Designing a minibinder against the bacterial transglycosylase RlpA

The target, endolytic peptidoglycan transglycosylase RlpA: MAPLVKQLDSEPPAKPDSSKVVKVLTGEASYYADSLHGRRTASGELYDKNKLTAAHRTLPFGTRARVTYLKTGKSVEVVINDRGPYHKKRIIDLSRKAAKKIGLIRAGHGKVKVEILE

The starting binder, a helical design of 81 residues: QYDYEDVANTILNLGRGGLPKTQIRNFIEEQGLTDKDLKKVIKVLKELRKDAKKDGDIELYKLVKKHLKIVIKEYKRVKAQ

Co-folded model of the target and the binder:
């Protein structure tokens, strides 16, 4: 038998229901200007407006977070791959796709809850 | 018309892979920012630099100082046109 393909059984925890919320933050979110698409983020990855990513000033890159827009009650999971935002009231800048999923695009910014997942 | 805190935040994200002057100039052109707009962005960046210094945020202070210098130069260029 060929080496066991580490597949299927260990692949995408399509639903990490066992994820723990280890910290909850609240504050303002906004999203990247489209002109930043393709620019290098602080992690070295390119910002892709079509991926579910976000910027935070101090969270480690690769951190998973669930962002809830309080106005709509909608949530999205993102991966931290960038630094910023640099506005005192803002705690997170979302990719355009993430902002769209929670209904933030029209408002441009708004209050969110950010749940850090482990 | 513009949210100048958002414009300033975007500018501070430019140049991470190098070429901050080029990226900031291109952004200014793409957005159609006038000298009057840039004057307001400079005001926001100066306040952010002041706050970063007061808060002891050395990394933010250095970042803002670097980008502010570029934006001031761009303001002078655009105003002279």
């Amino acid at each position: 038998m060929a080496p066991l393909v580490k597949q299927l059984d260990s692949e995408p925890p399509a639903k990490p229901d066992s994820s723990k919320v280890v910290k909850v933050l609240t504050g303002e979110a906004s999203y990247y200007a489209d002109s930043l698409h393709g620019r290098r983020t602080a992690s070295g990855e390119l910002y892709d407006k079509n991926k579910l990513t976000a910027a935070h000033r101090t969270l480690p890159f690769g951190t998973r977070a669930r962002v809830t827009y309080l106005k709509t009650g909608k949530s999205v999971e993102v991966v931290i791959n960038d630094r910023g935002p640099y506005h005192k009231k803002r705690i997170i800048d979302l990719s355009r796709k993430a902002a769209k999923k929670i209904g933030l695009i029209r408002a441009g910014h708004g209050k969110v809850k950010v749940e850090i997942l482990e | 018309q513009y949210d100048y805190e958002d414009v300033a935040n975007t500018i501070l994200n430019l140049g991470r892979g190098g070429l901050p002057k080029t990226q900031i100039r291109n952004f200014i052109e793409e957005q159609g920012l006038t000298d009057k707009d840039l004057k307001k962005v400079i005001k926001v960046l100066k306040e952010l630099r002041k706050d970063a210094k007061k808060d002891g945020d050395i990394e933010l202070y250095k970042l803002v100082k670097k980008h502010l210098k570029i934006v001031i130069k761009e303001y002078k260029r655009v105003k002279a046109q």

The site on the target combines the greasy side chains of Y32, L36, P85 and Y86 with the acidic D82 and D93 and the basic R39, R57, K88 and R90. The binder meets it with helix 1 and the following loop, supported by helices 2, 3 and 4. Every structure and binding outcome here is a computational prediction, and none comes from an assay.

Each mutant is compared with the parent sequence, meaning the best design so far. Swaps are always in the binder, and target residues are marked as such.

1. What does T10I/D55T do, in helices 1 and 3? The pair is computed to be unfavorable. In the parent sequence, T10 rests against target L36, while D55 has no lasting partner on the target. The mutant cannot be placed reliably, so there are no new contacts to explain the result.

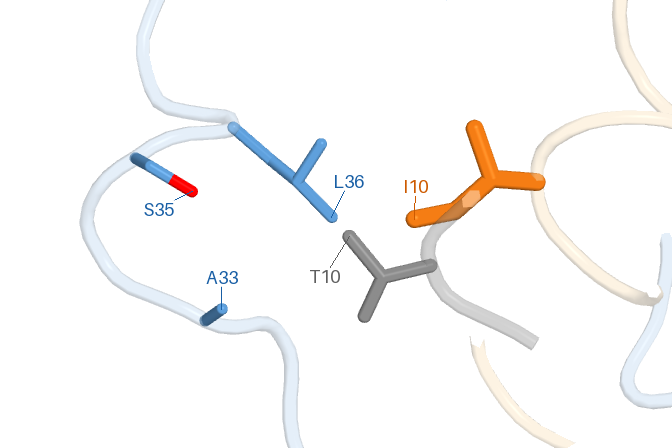
The T10I swap, with the old side chain in gray, the new one in orange, and target A33, S35 and L36 in blue. The close-ups each come from a single predicted structure, whose polar contacts are dashed; the text follows the consensus of the predictions, so the two can differ.

2. How does E5L/Q23R fare, in helices 1 and 2? This mutant is also computed to be unfavorable. E5 lies against target H87 and hydrogen-bonds to it, and Q23 grazes target R39. Leucine cannot make that bond, and arginine might repel target R39, but the mutant's pose is too uncertain to confirm either idea.

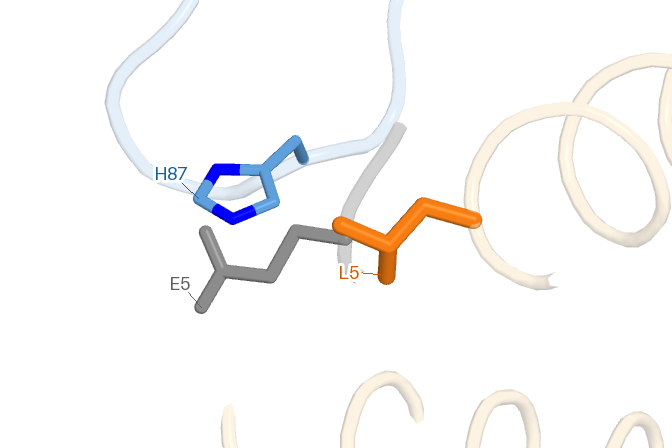
The E5L swap beside target H87.

3. What follows from T10V/N13K, both in helix 1? The change is computed to be strongly favorable, and this mutant becomes the parent sequence. Both positions keep their packing against target L36. K13 also reaches target Y32 and forms a salt bridge with target D93, while R16 gains a hydrogen bond to the backbone of target R83. Valine plausibly suits a leucine neighbor better than threonine does, and lysine can carry a charge past greasy residues to an acid. Neither swap is tested alone.

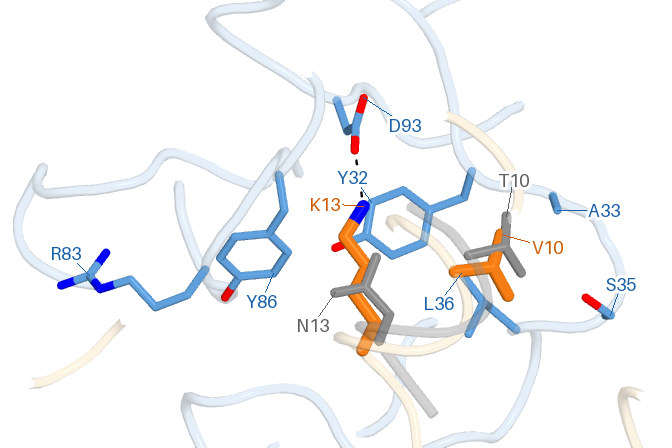
N13K and T10V among target Y32, L36, R83, Y86 and D93.

4. What happens in helix 1 with N9H/K13N? The result is computed to be strongly unfavorable. N9 sits against target P85 and hydrogen-bonds to target D93 and the backbone of target Y86, a network that a histidine ring may not fit. Restoring N13 also removes the charge that pairs with target D93. No dependable pose emerges, so these reasons are inferred from the parent sequence.

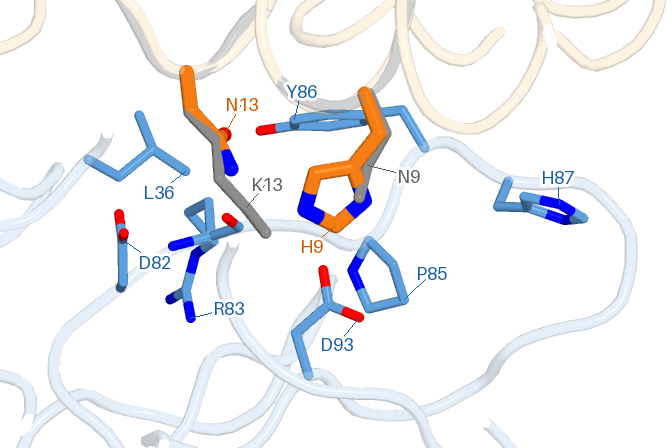
K13N and N9H, with the mutant laid onto the earlier design's pose, near target L36, P85, Y86 and D93.

5. How does Y2H/N26E compare, in the opening loop and helix 2? It is computed to be favorable, and both swaps pass into the parent sequence. Position 2 has no steady contact before or after. N26 has none either, but E26 forms a salt bridge with target R39, and L60 now also leans on target R57. The new charge pair is the likeliest explanation, although a contribution from H2 cannot be excluded.

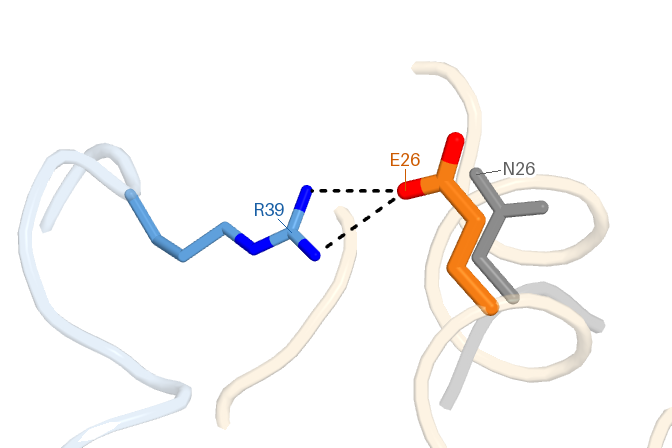
The N26E swap beside target R39.

6. What is the effect of H2K/N9S? Together the swaps are computed to be strongly unfavorable. Position 2 still has no steady partner, while S9 gives up the asparagine's contacts with target P85, Y86 and D93 and only brushes target H87. Packing by L14, Q23 and L60 on target L36, R39 and R57, respectively, is also lost. Serine may be too short to hold helix 1 in place.

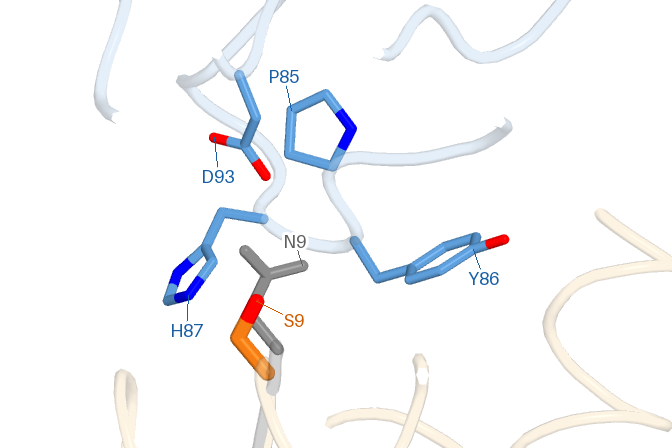
The N9S swap near target P85, Y86, H87 and D93.

7. What comes of L14I/E30M, in the loop after helix 1 and in helix 2? The mutant is computed to be unfavorable. L14 touches target L36 and R39, whereas I14 keeps only the latter, and M30 loses a faint contact with target S35. Q23 trades packing for a hydrogen bond to target R39, E26 loses its salt bridge, and K13 leaves target Y32. Branching nearer the backbone at position 14 may unsettle this whole patch.

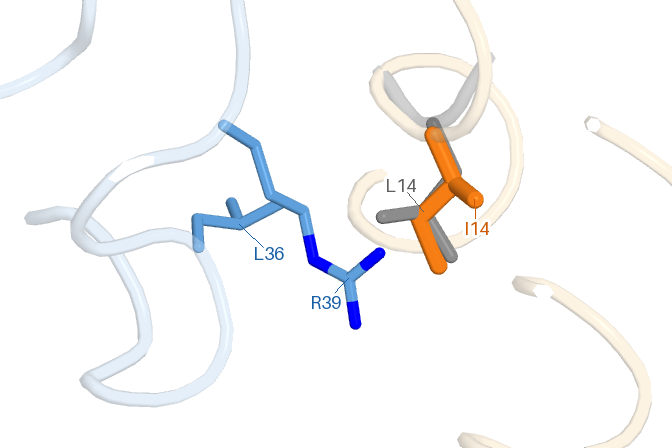
The L14I swap with target L36 and R39.

8. Where does K13R/Q23E leave the design? It is computed to be unfavorable. R13 keeps the lysine's contacts and adds a hydrogen bond to target Y32, packing on target Y86 and D93, and a salt bridge to target D82. E23 still lies against target R39 and now pairs with its charge, as does E30. The only loss is L60 against target R57, so the contacts do not readily explain the outcome.

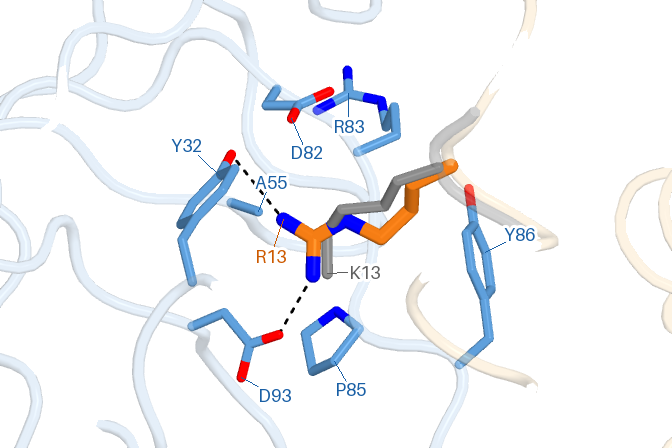
The K13R swap among target Y32, D82, Y86 and D93.

9. What about E5S/D6Q, early in helix 1? This pair is computed to be roughly neutral, and the parent sequence stays. S5 retains only a glancing contact with target H87, and Q6 replaces the salt bridge to target R90 with a hydrogen bond. Neither acidic side chain appears essential, perhaps because water competes for such polar contacts.

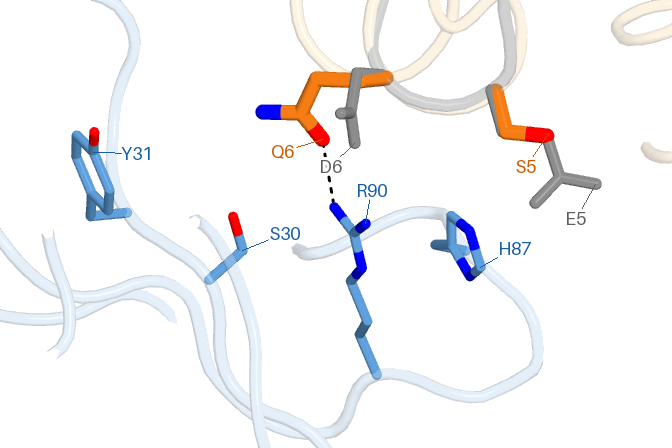
D6Q and E5S near target S30, Y31, H87 and R90.

10. How do the loop swaps D3E/R16A turn out? They are computed to be unfavorable. R16 packs against target T41 and A42, pairs with target D82, and hydrogen-bonds to target Y86 and the backbone of target R83. A16 merely skims target R40, T41 and A42. That loss probably matters more than the fleeting contact with target R90 given up at position 3.

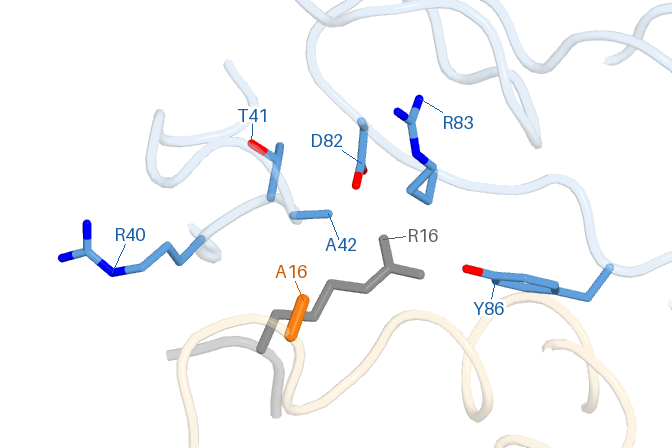
The R16A swap near target T41, A42, D82, R83 and Y86.

11. What does L12F/D51S bring, in helices 1 and 3? The outcome is computed to be strongly unfavorable. F12 still meets target Y86, but S51 loses the salt bridge to target K88. R16 loses its hydrogen bond to target Y86 and its packing on target T41, and E26 parts from target R39 as Q23 bonds to it. The larger ring may shift the interface, though the missing charge could matter as much.

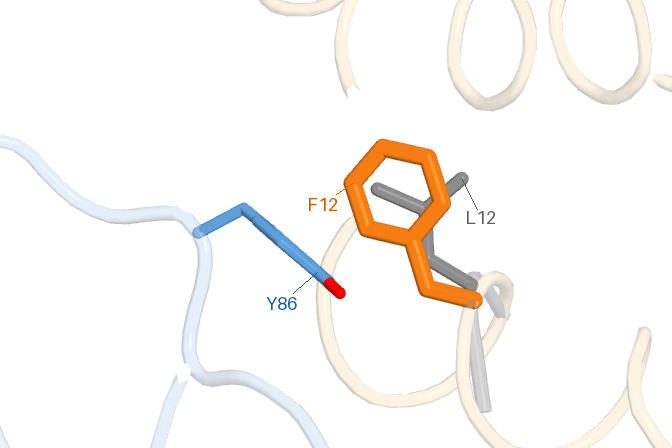
The L12F swap beside target Y86.

12. How does the design respond to R16P/F27P? These swaps are computed to be strongly unfavorable. They remove the arginine that pairs with target D82 and the helix 2 ring that rests on target S35, and the mutant has no trustworthy placement. Proline restricts the backbone and lacks an amide hydrogen, so it may also distort the loop or break helix 2.

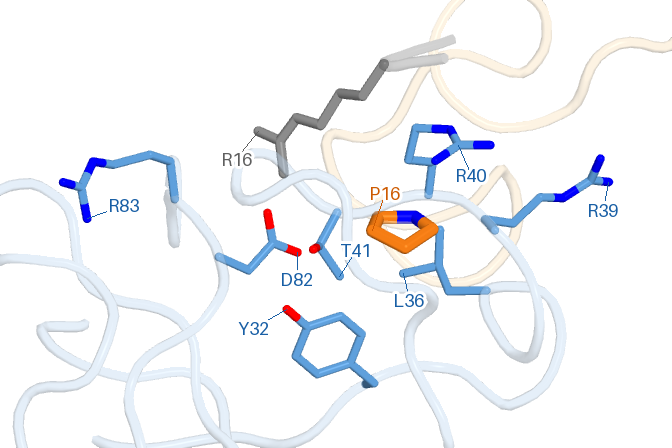
R16P, with the mutant laid onto the earlier design's pose, near target R40, T41, D82 and R83.

13. What results from L12K/E30D? This mutant is computed to be strongly unfavorable. In the parent sequence, L12 lies against target Y86, and E30 hardly reaches target S35. The new pose is uncertain, but placing a charge where leucine covers an aromatic ring seems the more probable cost.

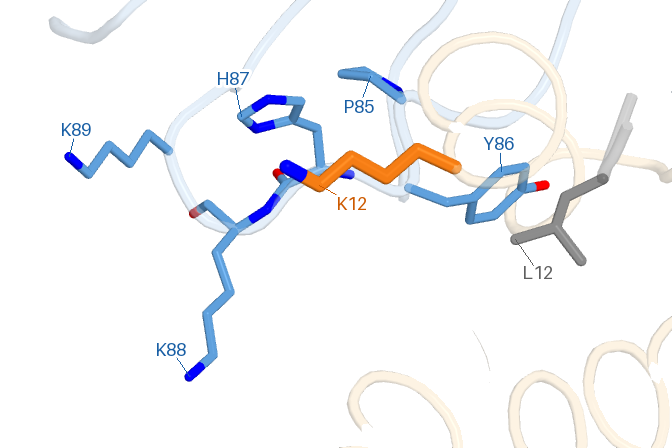
L12K, with the mutant laid onto the earlier design's pose, near target P85, Y86, H87 and K88.

14. How does G17Q/E26Y perform, in the loop after helix 1 and in helix 2? The combination is computed to be strongly unfavorable. Where G17 only grazes target R40, Q17 packs against it and hydrogen-bonds to the backbone of target T41 and A42. K13 also gains target Y86. However, R16 loses its packing on target T41 and A42, and both Y26 and Q23 come away from target R39. Glutamine may displace R16, while tyrosine cannot replace the glutamate's salt bridge.

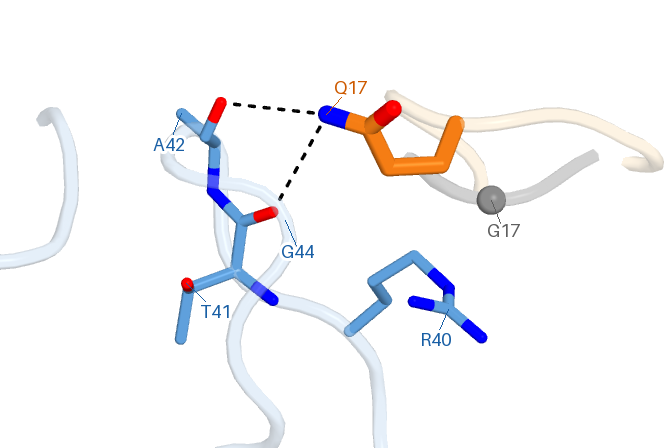
The G17Q swap near target R40, T41, A42 and G44.

15. What happens when the loop and helix 4 change in R16P/L63K? The change is computed to be strongly unfavorable. P16 keeps none of the arginine's contacts, and L14 leaves target L36. K63 lies against target Y86 as the leucine does, and K13 joins it there. Losing R16 is a likely cause, although extra charge beside that ring may add to the cost.

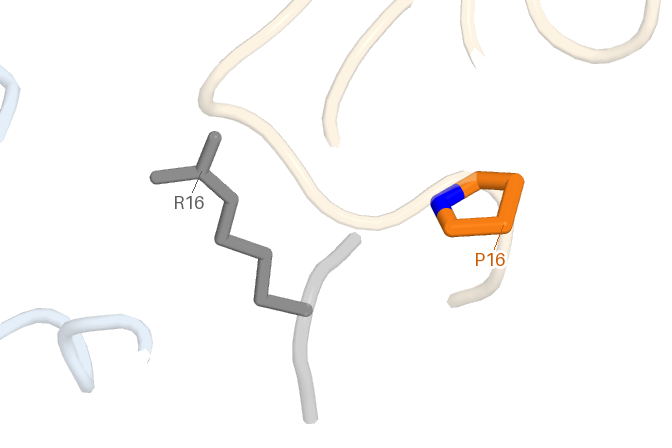
R16P, with the old binder laid onto the new pose and no target residue close enough to be drawn.

16. What do the aromatic swaps V10F/Q23W do? They are computed to be strongly unfavorable. F10 extends beyond target L36 to target Y31, Y32 and A33, and W23 stays against target R39. K13 adds packing on target D93, and F27 on target L36. Yet R16 loses its bond to the backbone of target R83, and L60 leaves target R57, suggesting that the added bulk tilts the binder.

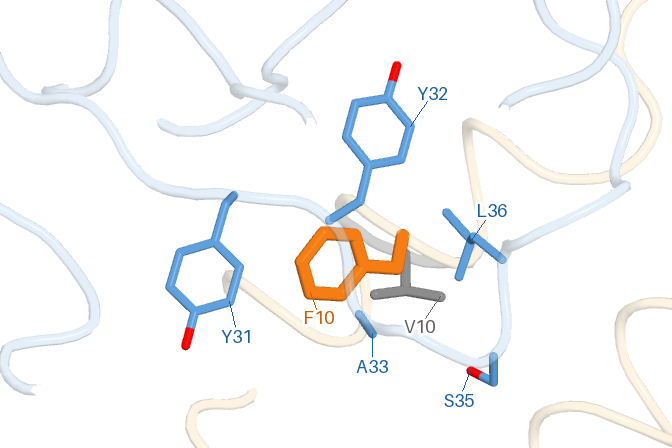
The V10F swap among target Y31, Y32, A33, S35 and L36.

17. How does E5I/R16M measure up? The pair is computed to be strongly unfavorable. I5 touches target H87 without the hydrogen bond, M16 keeps only the packing on target A42, and L60 leaves target R57. Methionine is long but cannot reproduce the arginine's polar bonds. The contacts do not show why this mutant falls further than the one carrying A16, and the accompanying swaps differ.

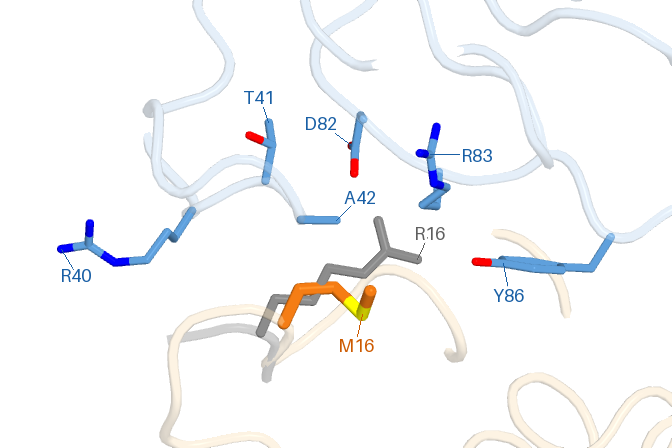
The R16M swap near target T41, A42, D82, R83 and Y86.

18. What is the outcome of D6S/N9T? It is computed to be strongly unfavorable. T9 preserves the contacts with target P85 and the backbone of target Y86 but misses target D93. S6 hydrogen-bonds to target R90 while D3 takes over the salt bridge, and L48 gains target Y86. Meanwhile L14, R16 and L60 lose target L36, R83 and R57, respectively. Since mutant 9 tolerates losing the D6 charge, N9T is the likelier cause.

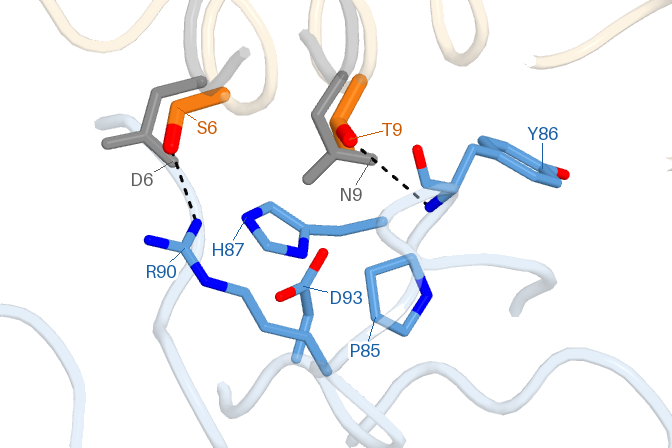
N9T and D6S near target P85, Y86, R90 and D93.

19. How does D6Y/V10H fare? The mutant is computed to be unfavorable. Y6 exchanges the salt bridge with target R90 for hydrogen bonds to the backbone of target Y31 and A33. H10 keeps target L36, adds target Y32 and A33, and bonds to the latter's backbone. F27 gains target L36, while L60 loses target R57. As with F10, a ring here may gain local contacts at the expense of the overall fit.

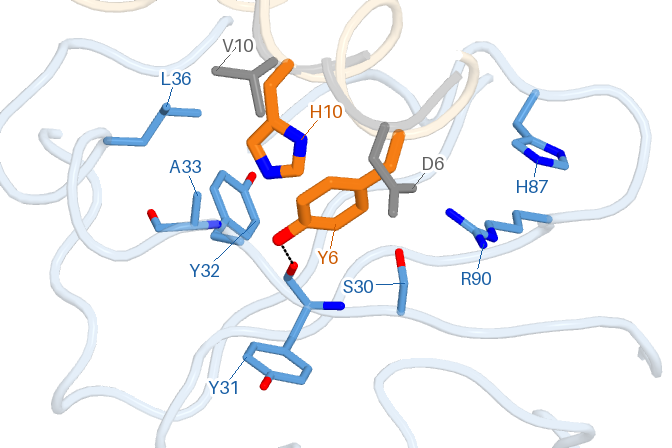
V10H and D6Y near target Y31, Y32, A33, L36 and R90.

The best design is mutant 5, which carries Y2H/T10V/N13K/N26E. Relative to the start it is computed to be strongly favorable, and its interface is predicted with confidence.

Its sequence: QHDYEDVANVILKLGRGGLPKTQIREFIEEQGLTDKDLKKVIKVLKELRKDAKKDGDIELYKLVKKHLKIVIKEYKRVKAQ

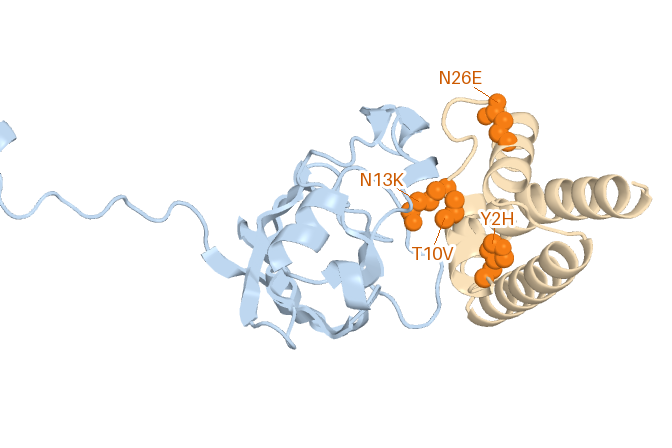
The whole final complex, with the target in pale blue, the binder in pale orange, and the side chains that differ from the start as orange spheres.

The predictions favor an interface built on helix 1 and the loop after it, although the paired swaps make each position's role an inference. Asparagine at 9 links target D93 to the backbone of target Y86, lysine at 13 passes target Y32 and L36 to pair with target D93, and arginine at 16 engages target D82, R83 and Y86. Modest aliphatic side chains suit the surrounding positions: valine at 10 and leucine at 14 against target L36, and leucines at 12, 60 and 63 against target Y86. Acids at 26, 51 and 57 complement target R39, K88 and R57, while positions 5 and 6 accept the neutral polar pair of serine and glutamine.

The predictions argue against replacing N9 or R16, putting a ring at 10, putting a ring or positive charge at 12, introducing proline at the interface, or giving up the E26 salt bridge. They favor keeping this network intact over adding contacts with larger side chains.